# Editing a minibinder against a phage integrase SAM-like domain

The target was a phage integrase SAM-like domain-containing protein from Bacteroidaceae.

Target sequence: MKKINYRLVYNRKKSLNNEGKALVQVEAYLESKKIYFSTHIYLYPEQWDTRHAIIIKHPQEEELNRMLQEFMLKLQWKELKAWKEGKDISLSLLKDTPSHYKHHPADFFDFGEHWVENSSRKESTKHNLQTTLALLKDFKRSLTFEDFTYSFLQEFETYLRKRQYTEEFYKLKYCSTVVYMVPRA

Starting binder sequence: MSEIERRFARLEQRLDLIEELIEEMRREIRASPRPSPIDERIVEIYLYALEIAKQALKVYRREERRQ

The two are predicted to dock like this:
Amino acid sequence: MKKINYRLVYNRKKSLNNEGKALVQVEAYLESKKIYFSTHIYLYPEQWDTRHAIIIKHPQEEELNRMLQEFMLKLQWKELKAWKEGKDISLSLLKDTPSHYKHHPADFFDFGEHWVENSSRKESTKHNLQTTLALLKDFKRSLTFEDFTYSFLQEFETYLRKRQYTEEFYKLKYCSTVVYMVPRA
Amino acid sequence: MSEIERRFARLEQRLDLIEELIEEMRREIRASPRPSPIDERIVEIYLYALEIAKQALKVYRREERRQ
Repeated sequence: MKKINYRLVYNRKKSLNNEGKALVQVEAYLESKKIYFSTHIYLYPEQWDTRHAIIIKHPQEEELNRMLQEFMLKLQWKELKAWKEGKDISLSLLKDTPSHYKHHPADFFDFGEHWVENSSRKESTKHNLQTTLALLKDFKRSLTFEDFTYSFLQEFETYLRKRQYTEEFYKLKYCSTVVYMVPRA
Repeated sequence: MSEIERRFARLEQRLDLIEELIEEMRREIRASPRPSPIDERIVEIYLYALEIAKQALKVYRREERRQ
């Protein structure tokens, strides 16, 4: 009896995008043929456990892993339904099966970078927002809006003060107040 | 009110309180005869980060209500 084999694959193309992330896909294999379904979930390499095929070290790992399993079950259910209806099992049964995962960014930086880019704000404000995102990302590579606590901001302040000697930090401060620039050119 | 909505309300209240404290810090720095440029920079970075966080919360809260 024919049976489609399903598995999760991370970074199939063996290259990272401009953000240093790669896509998680579902591979459906039958009789020497394969098709791939995008989950629309992009992860850093350290957020994927290849051995267990699960998401780790992600602020929303429980929800994302559940969504991956739900999508896997959705594909398997389509195959089971076709078998019960007496249809031949083929990879074409799975065509046009959308992931139920919305393209809603779970990560703070995915949201923030998109929001700033599409903002109608002044270019100087966009630059300041982009610099702020870069500083946050350098401090904590993966972040949710729930991470914004007093404790987090105190740690971030300590990080920023250690960076106070970099020219980039002063550029953000003085885009509109050059007259008050600290003398250390 | 659902548990999810209550969670969003708590997060919104926390972000609003943090923003209020930072705006107070900004006013104190600007009232100083010699404002520290580094302190002003940190406050501006905080306010930008909070703006993004509050926008994200607003969007996710709106989308959660649609479901």

Every structure and every gain, loss or tie described here was computed, not measured.

## 1. E51→K/A56→L

The binder mutant E51→K/A56→L ranked far worse than the starting design, which remained the baseline. In the binder's second helix, E51 had rested against target W115 and formed a salt bridge with R121. Lysine lost both contacts and only grazed L129. Leucine at 56 extended alanine's contact with target F111 to F108 and F145, and the binder shifted. Like charges near R121, crowding among the phenylalanines, or both could have been responsible.

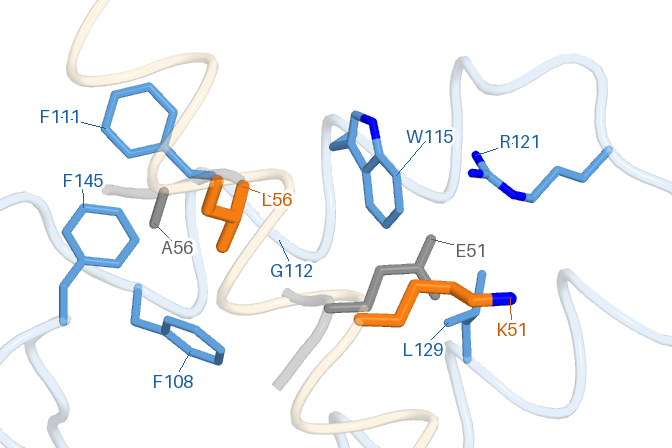
E51→K and A56→L near target F108, F111, W115, R121 and F145, with old side chains gray, new ones orange and target residues blue. Here and below, any dashes link polar atoms that lie close in one sampled model; the text counts only contacts that most of the models share.

## 2. E44→D/I52→W

E44→D/I52→W ranked worse and was discarded. Neither acid at binder position 44 made lasting contact, but I52 had nestled among target F108, W115, L129 and L133. Tryptophan gave up L129 and reached F109, F111 and G112. Binder Y60 gained target F111, while binder I38, I45 and E51 lost target Q164, L135 and W115, respectively. The large ring may have disturbed its neighbors' fit, although it was not tested alone.

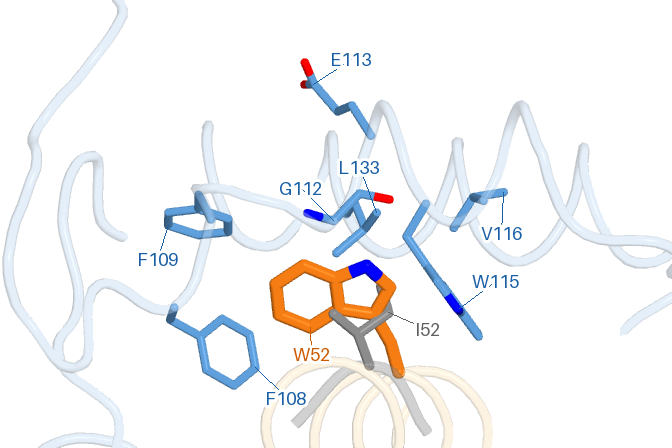
I52→W beside target F108, F109, G112, W115 and L133.

## 3. R7→N/R14→Y

With R7→N/R14→Y, the design ranked far worse, and the baseline stood. In the binder's first helix, R7 had formed a salt bridge with target E146, while R14 had hydrogen-bonded to the backbone of E146 and F148 and leaned on T149. The mutant could not be placed reliably, so its contacts were unknown. Removing two positive side chains near an acid and backbone carbonyls plausibly cost an anchor.

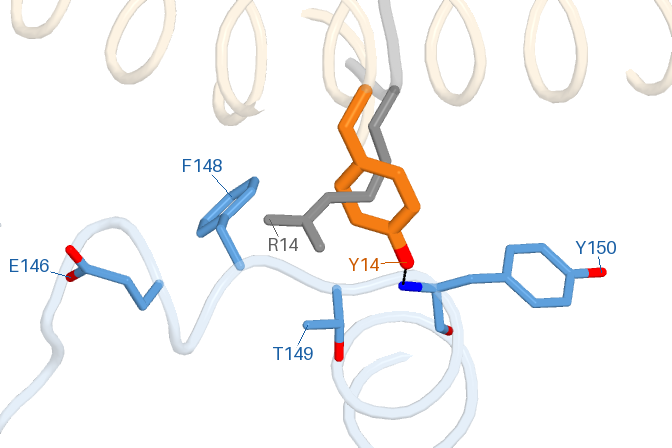
R14→Y with target E146, F148, T149 and Y150.

## 4. I45→M/Y48→T

I45→M/Y48→T also ranked far worse and was dropped. Methionine kept isoleucine's contacts with target L135, F156 and L160 and added T132. Threonine still met target L129 and T132 but lost tyrosine's hydrogen bond and packing with N128. The binder moved, separating its R14 from target T149 and its I52 from target L129. Tyrosine's reach may have mattered, but the two edits could not be judged separately.

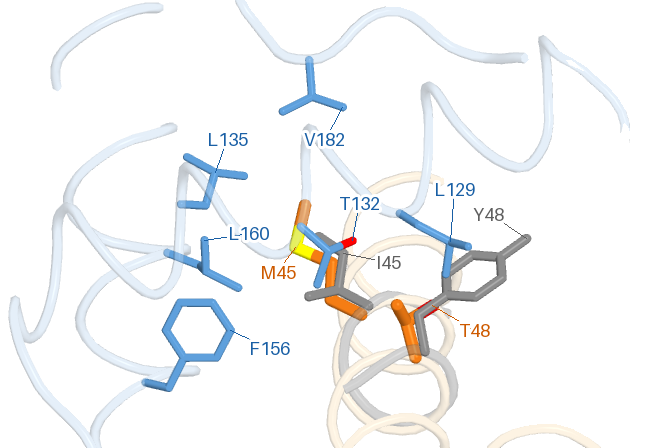
I45→M and Y48→T near target L129, T132, L135, F156 and L160, with the old binder overlaid on the new pose.

## 5. E51→I/Y60→R

The mutant E51→I/Y60→R ranked worse, leaving the baseline unchanged. Isoleucine preserved the contact with target W115 but could not pair with R121. Near the end of the binder's second helix, arginine retained target F145 while losing tyrosine's packing and backbone hydrogen bond with P105. Either the missing salt bridge or a charge beside an aromatic surface could have contributed.

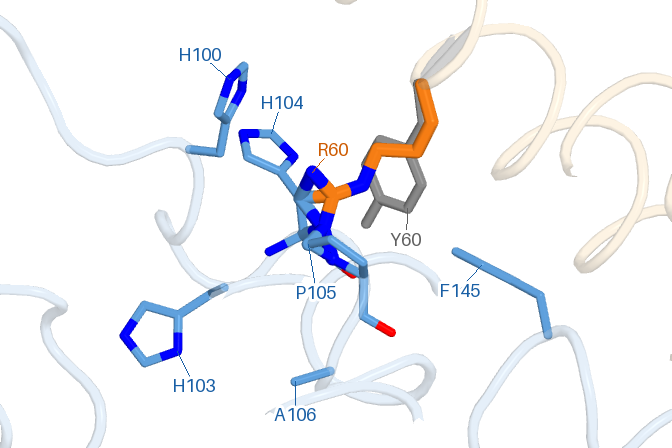
Y60→R near target H104, P105 and F145, with the old binder overlaid on the new pose.

## 6. I18→A

On its own, I18→A ranked far worse and was rejected. In the binder's first helix, isoleucine had covered target T149 and L153, whereas alanine only brushed L153. Binder R14 also lost its hydrogen bond to the target F148 backbone. A substantial hydrophobic side chain apparently both filled this space and supported the nearby polar contact.

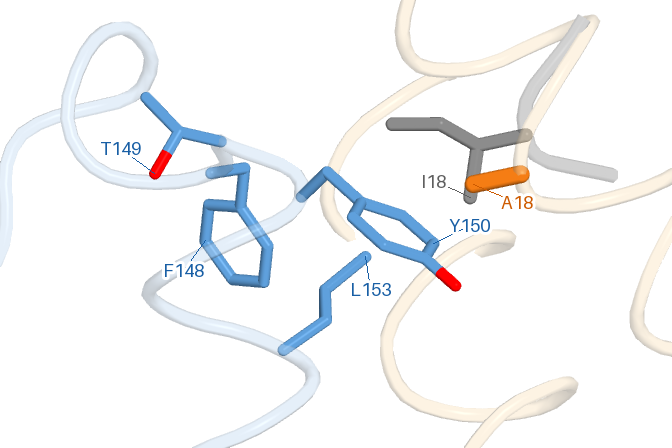
I18→A facing target F148, T149, Y150 and L153.

## 7. E51→Y

E51→Y ranked about level with the baseline and was not kept. Tyrosine lay against target W115 and R121, replacing the salt bridge to R121 with a hydrogen bond. The binder shifted, and its R14 lost target T149. A negative charge was therefore dispensable at 51, perhaps because tyrosine still offered the arginine a polar partner, which lysine and isoleucine had not.

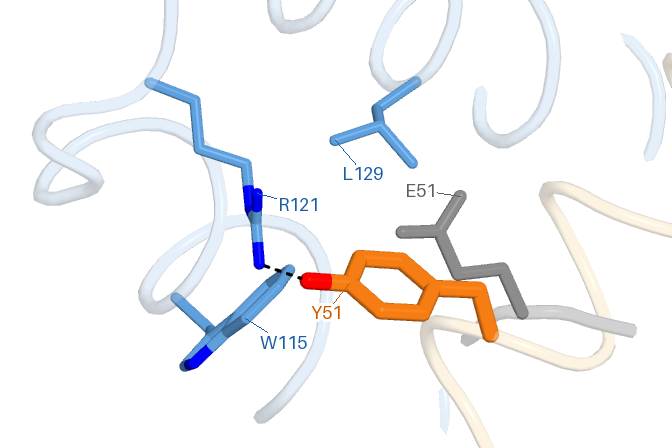
E51→Y beside target W115, R121 and L129.

## 8. L21→N/E44→D

The ranking hardly changed with L21→N/E44→D, so the baseline stayed. Asparagine lost binder L21's contact with target Y150, and position 44 again had no lasting partner. The binder repositioned, parting its R14 from target T149. The leucine contact thus seemed expendable, and the tolerance of D44 here pointed toward W52 as the likelier problem in mutant 2.

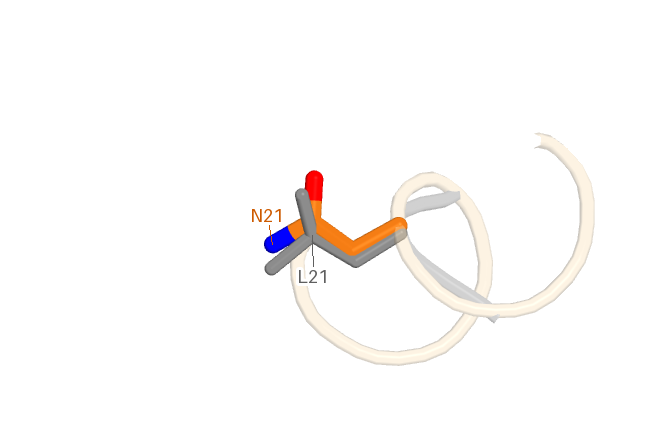
L21→N, with the old binder overlaid on the new pose and no target residue near enough to draw.

## 9. Y46→L/Y60→A

Y46→L/Y60→A ranked better and became the baseline. Binder Y46 had lain against target L153, F156 and E157, hydrogen-bonding to E157 and the L153 backbone. Leucine kept only F156. Alanine at 60 kept target F145 and gave up P105. The binder settled differently, bringing its L50 against target L153. Smaller side chains may have allowed a better seating that outweighed the lost hydrogen bonds, although neither edit could be credited alone.

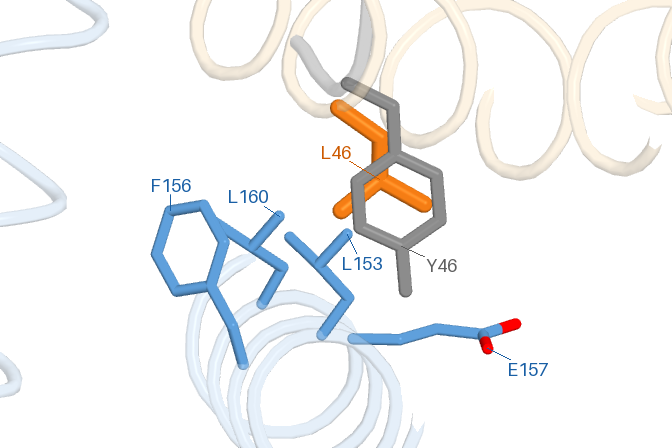
Y46→L among target L153, F156, E157 and L160.

## 10. I18→L

The conservative edit I18→L ranked better again and was carried forward. In the new baseline, binder I18 touched target T149 and Y150. Leucine held both and also reached L153. Branching farther from the backbone probably let the same volume fill this site more fully, consistent with alanine's poor showing there.

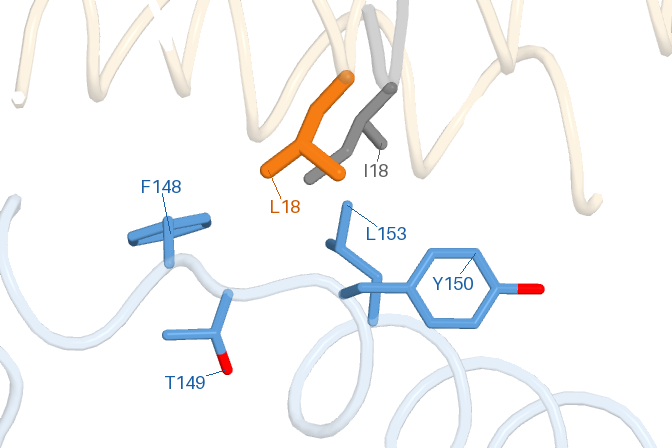
I18→L facing target F148, T149, Y150 and L153.

## 11. L15→Y/Q55→G

L15→Y/Q55→G ranked better, and both edits joined the baseline. In the binder's first helix, L15 had only skimmed target F145 and F148. Tyrosine packed against both and hydrogen-bonded to the F145 backbone. Glycine at 55 surrendered glutamine's contact with target F111 and scarcely reached W115.

As the binder shifted, its L50, E51 and I52 gained target F148, L129 and T132, respectively, while its I45 lost T132 and its I52 lost W115. Fuller aromatic packing was a plausible benefit, but the room freed at 55 could also have helped.

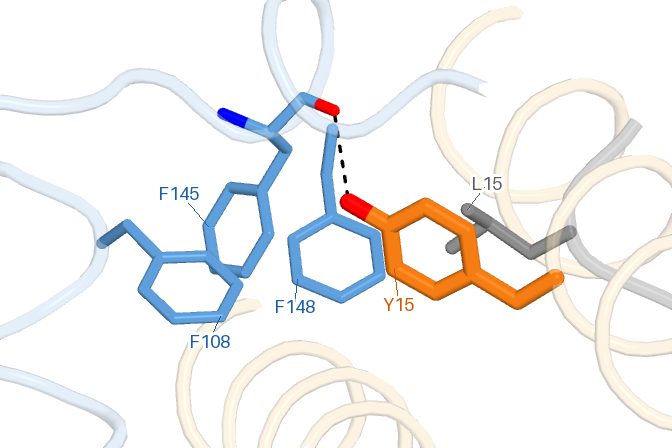
L15→Y beside target F108, F145 and F148.

## 12. G55→N

G55→N left the ranking essentially unchanged and was not adopted. Asparagine made fuller contact with target W115, but the binder moved, its E51 losing target L129 and its V59 losing target H114. These changes may have offset one another, and glycine itself was evidently not required.

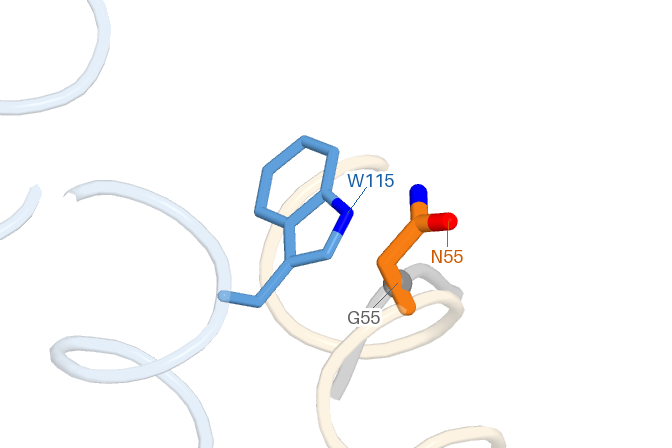
G55→N next to target W115.

## 13. I29→T/E40→I

The pair I29→T/E40→I ranked about the same, and the baseline was retained. Threonine lost the contact between binder I29, late in the first helix, and target Y180. Neither glutamate nor isoleucine at binder position 40 engaged the target consistently. The Y180 contact therefore appeared to contribute little.

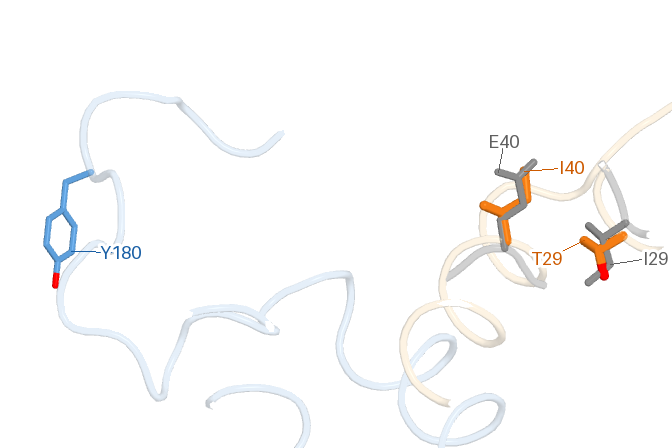
I29→T and E40→I, shown with target Y180.

## 14. L57→A

L57→A made no clear difference to the ranking and was set aside. Alanine, like leucine, touched target F145. With binder L11 and Y15 also against that ring, the extra bulk at 57 may have been redundant.

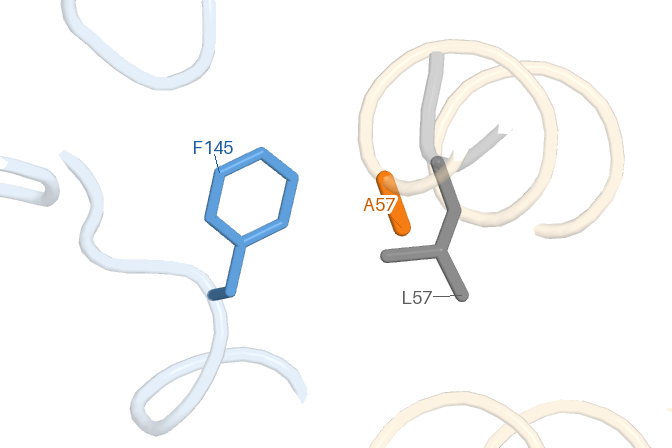
L57→A against target F145.

## 15. Y15→F

Y15→F ranked on a par with the baseline, which kept its tyrosine. Phenylalanine preserved the packing with target F145 and F148 but lacked the hydroxyl for the backbone hydrogen bond. This suggested that any benefit from position 15 came mainly from the ring.

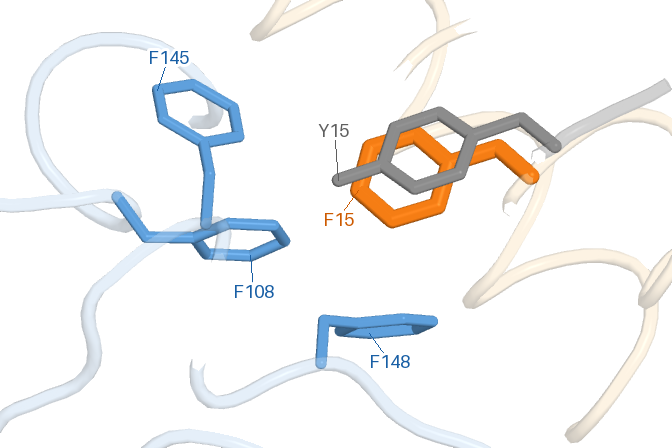
Y15→F beside target F108, F145 and F148.

## 16. L11→F/R41→Y

L11→F/R41→Y ranked about the same and was not carried forward. Phenylalanine met target F145 and E146, as leucine had. Binder R41 had only grazed target E168, whereas tyrosine rested on Q164. With a shift of the binder, its R14 took over the salt bridge to target E146 from R7 and gained a hydrogen bond to the F145 backbone. Contacts seemed to have been redistributed without net benefit.

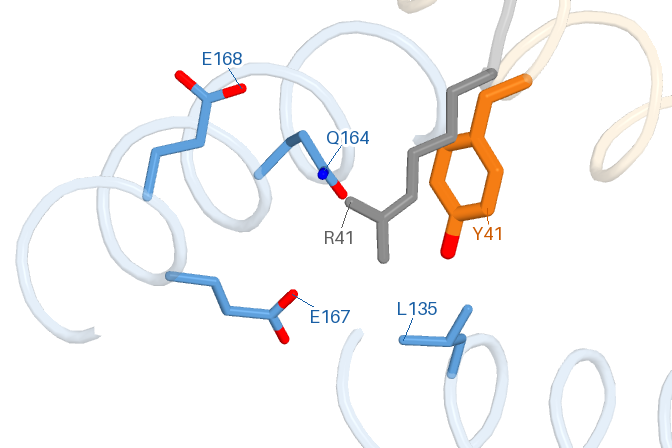
R41→Y near target L135, Q164, E167 and E168.

## The final design and the target's preferences

The best design was mutant 11, carrying L15→Y/I18→L/Y46→L/Q55→G/Y60→A. It ranked far better than the start, and its interface was predicted with confidence.

Final binder sequence: MSEIERRFARLEQRYDLLEELIEEMRREIRASPRPSPIDERIVEILLYALEIAKGALKVARREERRQ

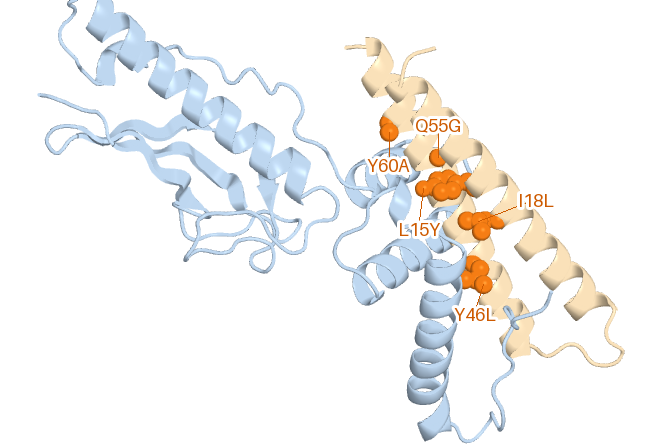
The final complex, with the target pale blue, the binder pale orange and side chains that differ from the start as orange spheres.

The predictions favored well-fitted hydrophobic side chains on both binder helices. On the first, these were leucine at 18, against target T149, Y150 and L153, and an aromatic ring at 15, against target F145 and F148. On the second, I45 and L46 met target F156, and I52 sat among target F108, L129, T132 and L133. The small A53, A56 and A60 lay against the target's phenylalanines.

The favored polar contacts came from binder arginines 7 and 14 near target E146, binder Y48 at target N128, and glutamate or tyrosine at 51 for target R121. Binder positions 21, 29, 40, 44 and 57 tolerated the changes tried, and 55 accepted glycine or asparagine.

The clearest edit to avoid was alanine at 18. On evidence from paired edits only, the predictions also disfavored replacing both arginines, shortening Y48, enlarging 52 or 56, placing lysine or isoleucine at 51, and putting arginine at 60. Overall, they favored side chains sized to their sites over those that simply touched more of the target.